User: The target is a RecB family exonuclease from Fletchervirus.

Target sequence: MKYRYSYSRLECFRQCKLKFKYSYIDKISIPKDQTALIKGSYIHWLIEQSFKEEPIEVSKSYHNPLINADQYKEYNEIFEKFKETEKYKNIKDLPALGNEVNWALDSKLNPTNYYGNDYVIRGTIDYIAIKNRCAIIIDWKTGKTKDKKYIPDANQLALYAIWAEKVLNVDKIICQFVYVETNDFHTYTYTSDDLVPLKKQFAQDIMSIENEKAFIANPGILCNWCEFKSMCDSFKNSSYNRE

Starting minibinder: MSRRLRRALARLQRELERELGSKVILNVKRSYAYVIYRDPGGNVVAVGYRSPIRRPPDASPREVVRRIRRAVRRAAR

Modelled complex:
Amino acid sequence: MKYRYSYSRLECFRQCKLKFKYSYIDKISIPKDQTALIKGSYIHWLIEQSFKEEPIEVSKSYHNPLINADQYKEYNEIFEKFKETEKYKNIKDLPALGNEVNWALDSKLNPTNYYGNDYVIRGTIDYIAIKNRCAIIIDWKTGKTKDKKYIPDANQLALYAIWAEKVLNVDKIICQFVYVETNDFHTYTYTSDDLVPLKKQFAQDIMSIENEKAFIANPGILCNWCEFKSMCDSFKNSSYNRE
Amino acid sequence: MSRRLRRALARLQRELERELGSKVILNVKRSYAYVIYRDPGGNVVAVGYRSPIRRPPDASPREVVRRIRRAVRRAAR
Repeated sequence: MKYRYSYSRLECFRQCKLKFKYSYIDKISIPKDQTALIKGSYIHWLIEQSFKEEPIEVSKSYHNPLINADQYKEYNEIFEKFKETEKYKNIKDLPALGNEVNWALDSKLNPTNYYGNDYVIRGTIDYIAIKNRCAIIIDWKTGKTKDKKYIPDANQLALYAIWAEKVLNVDKIICQFVYVETNDFHTYTYTSDDLVPLKKQFAQDIMSIENEKAFIANPGILCNWCEFKSMCDSFKNSSYNRE
Repeated sequence: MSRRLRRALARLQRELERELGSKVILNVKRSYAYVIYRDPGGNVVAVGYRSPIRRPPDASPREVVRRIRRAVRRAAR
């Protein structure tokens, strides 16, 4: 394998092969607004702390110099509002196995050592509980709810289910995207049979990237929002460039 | 995470898998760590430690390994 993967890297390639090359092969770093990333990281941390038996004082335990006082207030309000929802209360009552659970898969999409060298794709699951031989996996989303029809079947949660099916002694895996700000959620339920075609799709996606040689750009209207547009000759020479 | 810590954790995970006879998920974070494994009865369990909020940000690899092994030993009693 030439590369190591994450779900985000697979999605980047699907969006634009040249963007994948700039980002992960050439490793070109373009300064951009990190507000959404920083917000999400802090709110994830707040949720994680709230599930501990002995929660720590938030203001004394978390410091990010890129978050100002008004942002801390805003993000804390988002989290406190989420805590009052039925969804939060129901999740809190589950028999949690863990938060921020490391996972890794090898080239055959079998579980492997997260800290080793045999993994091809790895990541972290926000929350896992096991109840009645069912794994319950939660991924916290900040921002606006994404319409479920635009989420591919072979998505982020499907990777978690592929791993969980082999590692956790369960009959069924229920995965959810939980949208913290809008109190929406999308549910995906998997049994072993459901995962067979998804594993094939992920394996095909990975091999497509491993075999790619040209990394040809895919110009389109969305290039106007790409961080590489100022250096991308394909966009500059396309009909989508409105200069 | 330092290269020394990553190597120590990779070794620890392999050792625990041999000792426990099952796949092991090793989660090491700044303020806590835990091990998920299958006990002799087939149940998936989690054991670990949580550091006080005032401890230094990073423990040495040797200390992290020691704390994890102590948590596993306590669970086996």

Model: Every structure and binding outcome here is a computed prediction, not a measurement.

User: What happens on changing binder leucine 26 to lysine and tyrosine 34 to tryptophan? Both are strand residues. Leu26 packs against target Tyr115 and hydrogen-bonds to it through its own backbone, while Tyr34 lies on target Gly98 and bonds to the Asn99 backbone.

Model: This mutant is predicted to bind more weakly than the parent sequence, and the model cannot place it reliably. Lysine may suit the target's aromatic ring poorly, or tryptophan may be too bulky, but their effects cannot be separated.

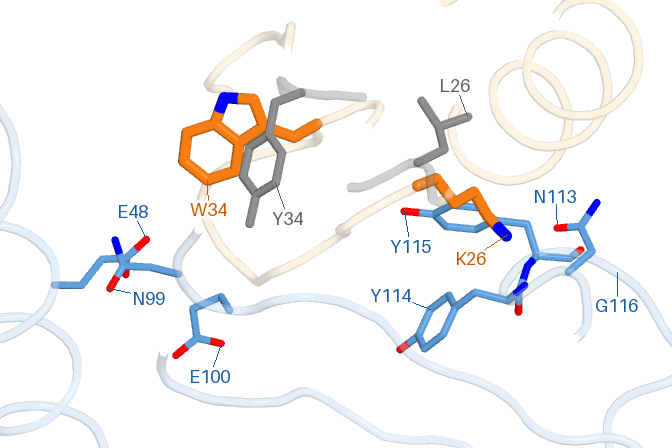
Leucine 26 to lysine and tyrosine 34 to tryptophan, overlaid on the parent's pose near target Asn99, Glu100 and Tyr115, with old side chains gray, new ones orange and target residues blue. These views use one predicted model apiece and draw its polar contacts as dashes; only those that persist from model to model count as bonds in the text.

User: And leucine 26 to isoleucine alone, at that same contact with target Tyr115?

Model: Predicted affinity increases, so this becomes the parent sequence. Ile26 keeps both the packing and the backbone bond, although neighboring binder Asn27 loses contact with target Glu100 and Val101. The contacts don't explain the gain; perhaps the beta-branched side chain steadies the strand.

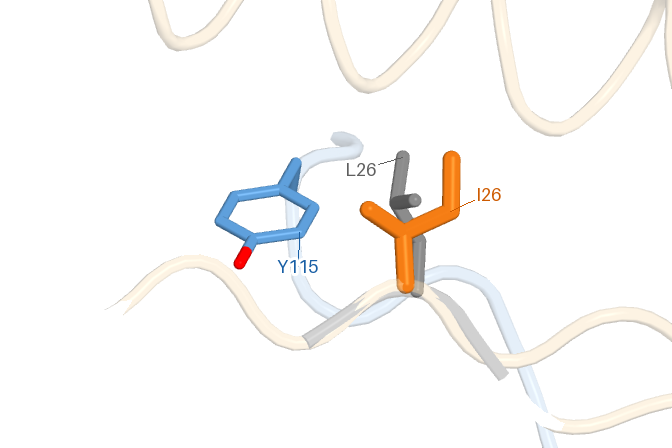
Leucine 26 to isoleucine, beside target Tyr115.

User: What about arginine 14 to asparagine with isoleucine 26 to glutamate? On the binder's first helix, Arg14 grazes target Asn113, while Ile26 rests on target Tyr115.

Model: The mutant ranks far lower, with no dependable pose. Both charged replacements at binder position 26 fare badly, suggesting a need for a nonpolar side chain, though each comes with a second mutation.

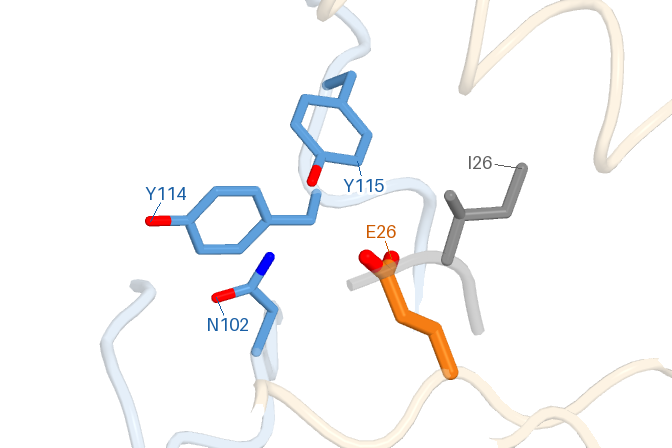
Isoleucine 26 to glutamate, overlaid on the parent's pose near target Asn102, Tyr114 and Tyr115.

User: Suppose we change asparagine 27 to aspartate and arginine 38 to asparagine, both on binder strands. Asn27 touches target Asn102 and bonds to its backbone, and Arg38 lies against target Asn169.

Model: Predicted affinity falls sharply, and the binding mode is uncertain. Aspartate lacks asparagine's hydrogen-bond donor and brings negative charge near target Glu100. The shorter side chain at binder position 38 may also fall short of its partner.

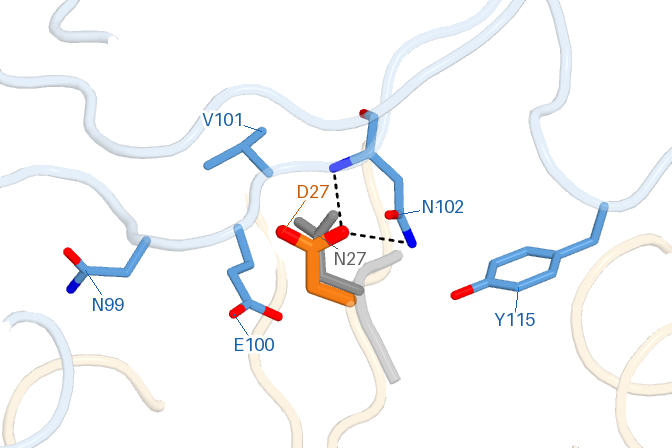
Asparagine 27 to aspartate, near target Glu100, Val101 and Asn102.

User: How do glutamine 13 to glutamate and arginine 30 to methionine fare? Gln13, on the binder's first helix, packs against target Asn113. Arg30 sits in a loop with no consistent target contact.

Model: The pair is predicted to bind much more tightly and is carried forward. Glu13 still touches target Asn113, now packs against Tyr115, and hydrogen-bonds to the backbones of Tyr114 and Tyr115. Binder Ile25 and Ile26 gain contact with target Asn102, while binder Ala10 loses its bond to target Asn113.

A carboxylate is a good acceptor for backbone NH groups, and Met30 makes no lasting contact. That makes Glu13 the likelier cause, though it is never tested alone.

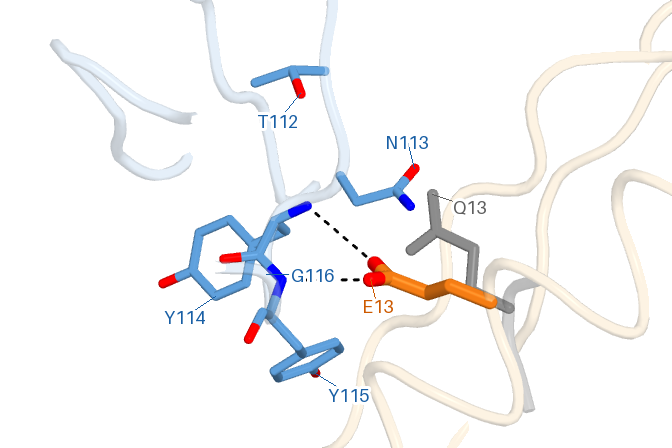
Glutamine 13 to glutamate, beside target Asn113, Tyr114 and Tyr115.

User: What of glutamate 17 to serine with lysine 29 to arginine? The binder's helical Glu17 only brushes target Asn113. Its loop residue Lys29 packs on target Glu100, bonding to that residue's backbone and to Asn102.

Model: By the model, this mutant is far less likely to bind, and no convincing pose emerges. Arginine keeps the charge, but its broad tip may not fit where lysine's amine does. Ser17 could also contribute, since serine favors helices less than glutamate.

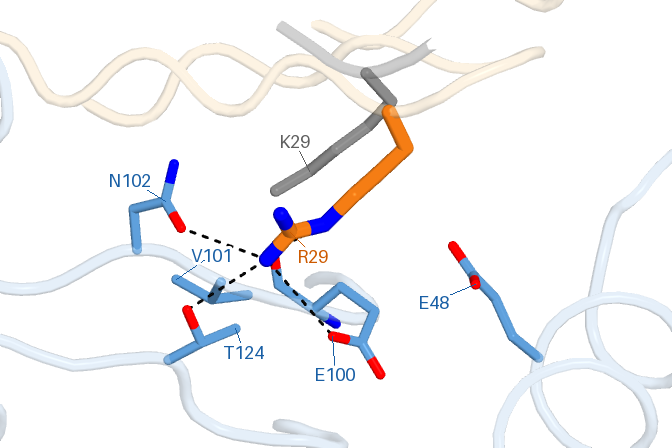
Lysine 29 to arginine, near target Glu100 and Asn102.

User: Consider arginine 38 to phenylalanine and alanine 46 to histidine, on the binder's second and third strands. Arg38 touches target Asn169, and Ala46 just reaches target Leu97.

Model: Predicted affinity decreases steeply. Phe38 packs on target Leu168, and His46 touches Leu97 and bonds to the backbones of Ala96 and Leu97. However, binder Ile25 loses target Asn102 and Val167, and binder Gly42 loses its bond to target Asn169. The rings may shift the sheet, disrupting more than they add.

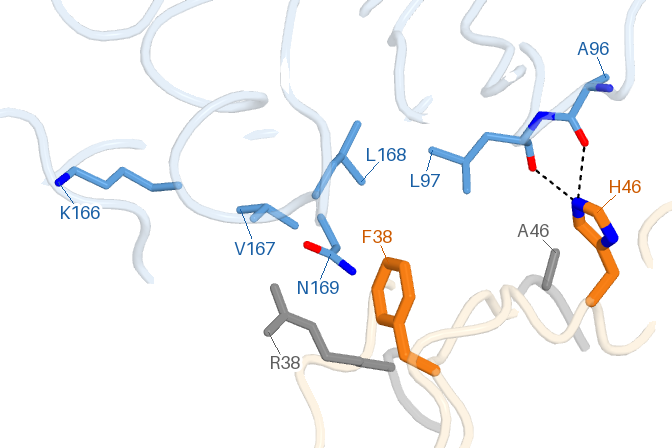
Arginine 38 to phenylalanine and alanine 46 to histidine, near target Ala96, Leu97, Leu168 and Asn169.

User: And lysine 23 to alanine with tyrosine 49 to phenylalanine, both in binder loops? Lys23 skims target Pro111, Thr112 and Asn113, while Tyr49 lies on target Ala96 and Gly98.

Model: It ranks far below the parent sequence and cannot be placed with confidence. Phenylalanine lacks only the hydroxyl, so that group may matter, but alanine also leaves little side chain to meet the target loop.

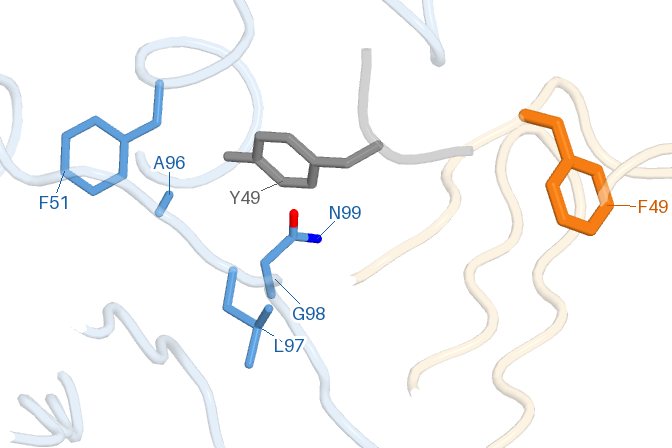
Tyrosine 49 to phenylalanine, overlaid on the parent's pose near target Ala96, Gly98 and Asn99.

User: What comes of asparagine 27 to histidine with lysine 29 to alanine? Binder Asn27 bonds to the backbone of target Asn102, and binder Lys29 bonds to target Glu100 and Asn102.

Model: Much weaker binding is predicted, with no settled pose. Alanine cannot make lysine's hydrogen bonds, and histidine may not reproduce asparagine's geometry. This part of the target seems to need precisely placed donors.

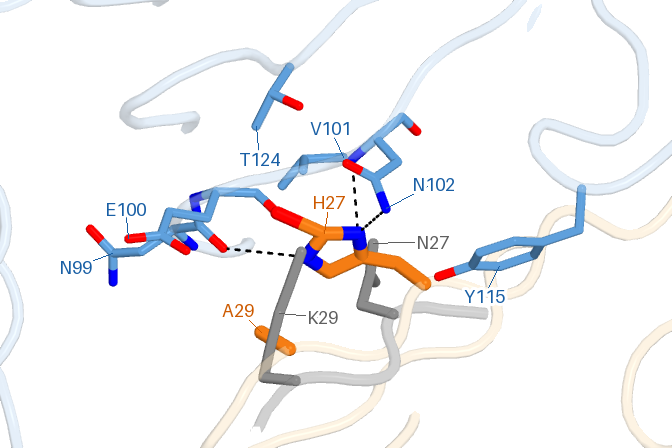
Asparagine 27 to histidine and lysine 29 to alanine, near target Glu100 and Asn102.

User: How about tyrosine 32 to glutamine and serine 51 to glutamine, in the binder's loops? Tyr32 packs against target Ile56, and Ser51 lightly touches target Glu54.

Model: Here predicted affinity falls a long way. Gln32 only grazes target Glu48 and Lys52, Gln51 finds no regular partner, and binder Arg50 loses its salt bridge to target Glu53. Losing the aromatic packing and that charge pair plausibly loosens this edge of the interface.

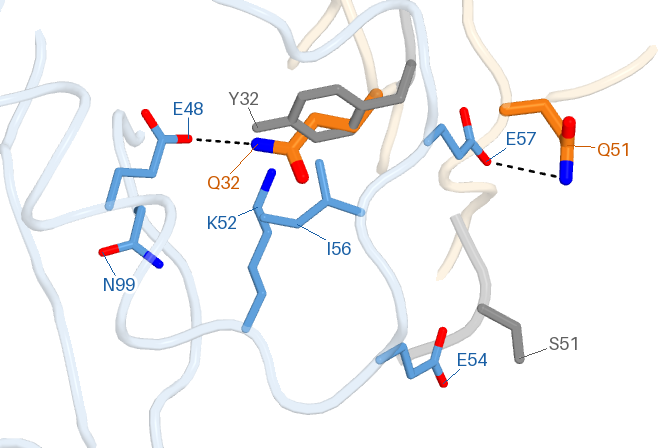
Tyrosine 32 to glutamine and serine 51 to glutamine, near target Glu48, Lys52, Glu54 and Ile56.

User: Take isoleucine 25 to valine with glycine 42 to phenylalanine, both on binder strands. Ile25 packs against target Asn102, Trp163 and Val167, and the Gly42 backbone bonds to target Asn169.

Model: The mutant ranks lower. Val25 keeps target Asn102 and Trp163 but no longer reaches Val167. Phe42 merely brushes target Asn169 without the bond, and binder Lys29 loses its bond to target Asn102. Phenylalanine may resist the backbone shape glycine allows, though the shorter valine could matter too.

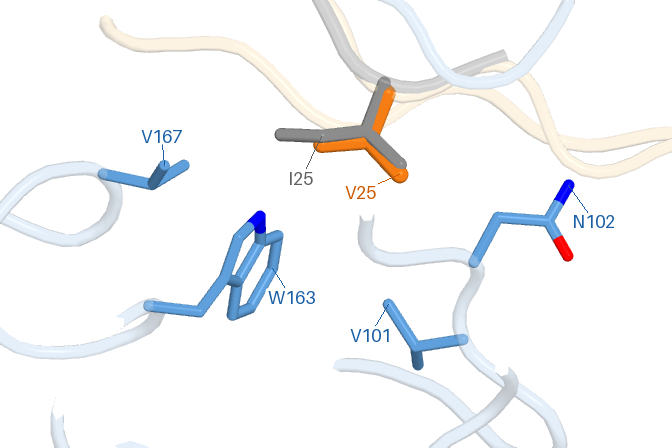
Isoleucine 25 to valine, beside target Asn102, Trp163 and Val167.

User: What happens with alanine 10 to asparagine and tyrosine 49 to leucine? The binder's helical Ala10 sits against target Tyr115, and its Tyr49 covers target Ala96 and Gly98.

Model: Binding becomes much less likely by the model, which finds no reliable arrangement. Asparagine may crowd target Tyr115 or weaken the binder's helix. Leucine, like phenylalanine, lacks tyrosine's hydroxyl, and it also gives up the flat ring. Either mutation could be responsible.

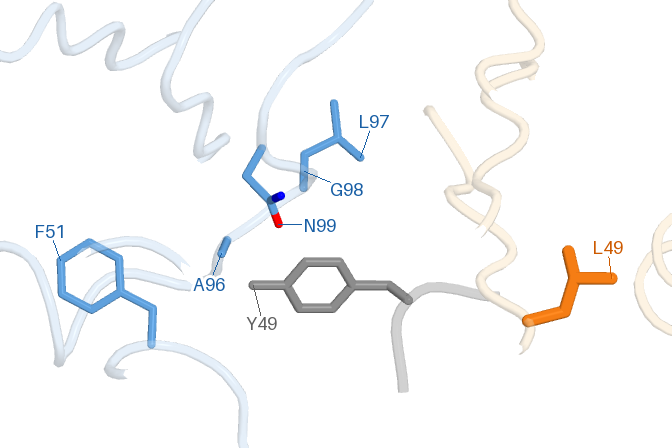
Tyrosine 49 to leucine, overlaid on the parent's pose near target Ala96, Gly98 and Asn99.

User: And lysine 29 to alanine with isoleucine 36 to valine? Binder Lys29 bonds to target Glu100 and Asn102, while Ile36, on the binder's second strand, packs against target Leu97 and Val101.

Model: This pair is predicted to bind far more weakly, and its pose is unresolved. Every mutant replacing binder Lys29 ranks far lower, which suggests that lysine itself matters. Still, valine may also leave a gap against the target's hydrophobic patch.

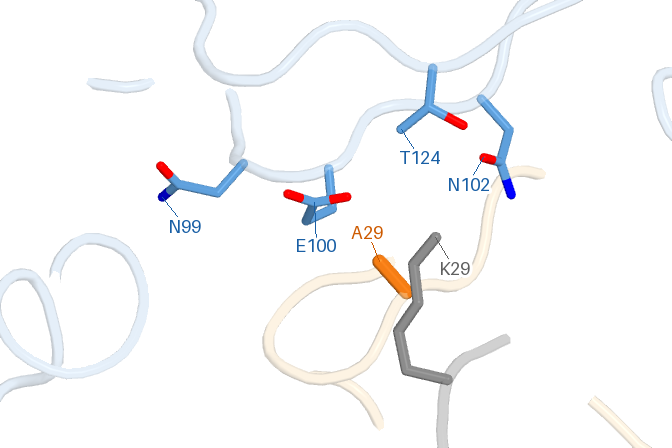
Lysine 29 to alanine, near target Glu100 and Asn102.

User: What about lysine 23 to leucine with alanine 46 to serine? Binder Lys23 makes glancing contact with target Pro111, Thr112 and Asn113, as binder Ala46 does with target Leu97.

Model: Predicted affinity rises, making this the new parent sequence. Leu23 packs against that target loop, Ser46 touches target Leu97 and bonds to its backbone, and binder Glu17 gains a bond to target Asn113. Some contacts go, including binder Ile25 with target Val167, Val28 with target Tyr115, and Lys29 with target Asn102.

Leucine probably covers the loop better than lysine or alanine, while serine offers a hydrogen bond without histidine's bulk. Either or both may explain the gain.

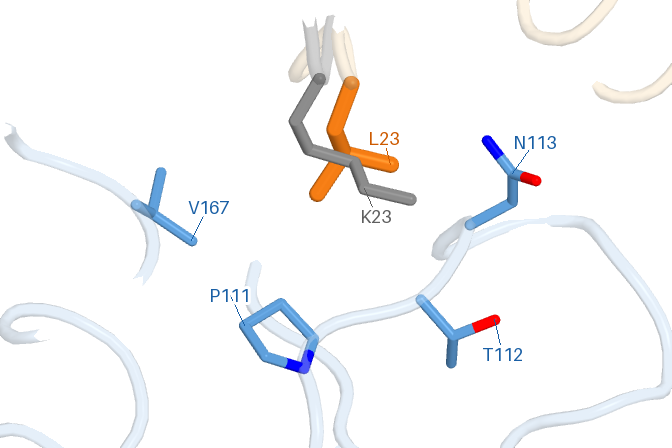
Lysine 23 to leucine, beside target Pro111, Thr112 and Asn113.

User: How do leucine 23 to isoleucine and arginine 50 to tyrosine compare? Binder Leu23 lies on target Pro111, Thr112 and Asn113, and the binder's loop residue Arg50 forms a salt bridge with target Glu53.

Model: Predicted affinity decreases. Ile23 trades target Asn113 for Val167, and Tyr50 has no stable contact. Binder Lys29 regains its bond to target Asn102, but binder Tyr32 loses a bond to target Lys52, and binder Tyr49 leaves target Ala96 and Gly98. Removing the salt bridge may release that loop, although isoleucine's different shape could contribute.

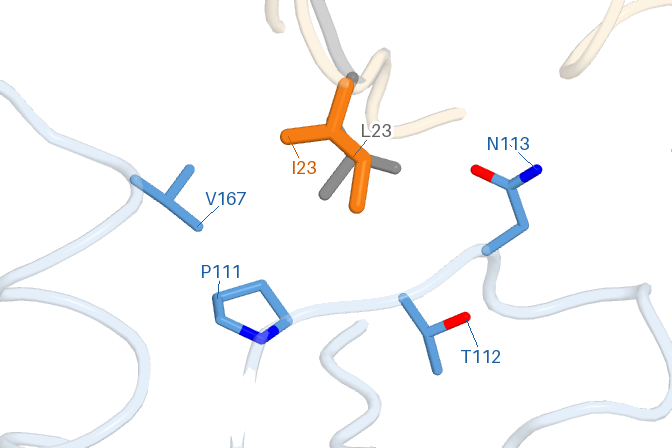
Leucine 23 to isoleucine, near target Pro111, Thr112, Asn113 and Val167.

User: Which design is best overall, and what does this target want?

Model: The best combines leucine 26 to isoleucine, glutamine 13 to glutamate, arginine 30 to methionine, lysine 23 to leucine and alanine 46 to serine. It ranks far higher than the starting design and has a confidently predicted interface.

Its sequence is: MSRRLRRALARLERELERELGSLVIINVKMSYAYVIYRDPGGNVVSVGYRSPIRRPPDASPREVVRRIRRAVRRAAR

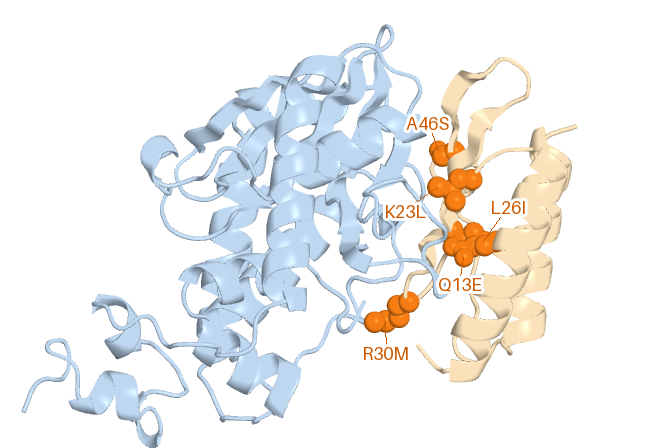
The whole final complex, with the target pale blue, the binder pale orange and side chains that differ from the start as orange spheres.

Around the target's Pro111 to Tyr115 loop, the predictions favor nonpolar packing from binder Ala10, Leu23 and Ile26, with Glu13 accepting backbone hydrogen bonds. At target Glu100 and Asn102, they favor the donors of binder Lys29 and Asn27. The hydrophobic surface formed by target Leu97, Val101 and Trp163 suits binder Ile25 and Ile36, with a small polar Ser46 bonding to the backbone alongside. At the edges, they favor binder Tyr32 and Tyr49, Arg50 opposite target Glu53, and Arg38 and Gly42 near target Val167 and Asn169.

They disfavor charge at binder position 26, rings at 38, 42 and 46, shorter side chains at 25 and 36, and replacement of Asn27, Lys29, Tyr32, Tyr49 or Arg50. Only the preference for isoleucine over leucine at 26 rests on a lone mutation; the others are inferred from paired mutations.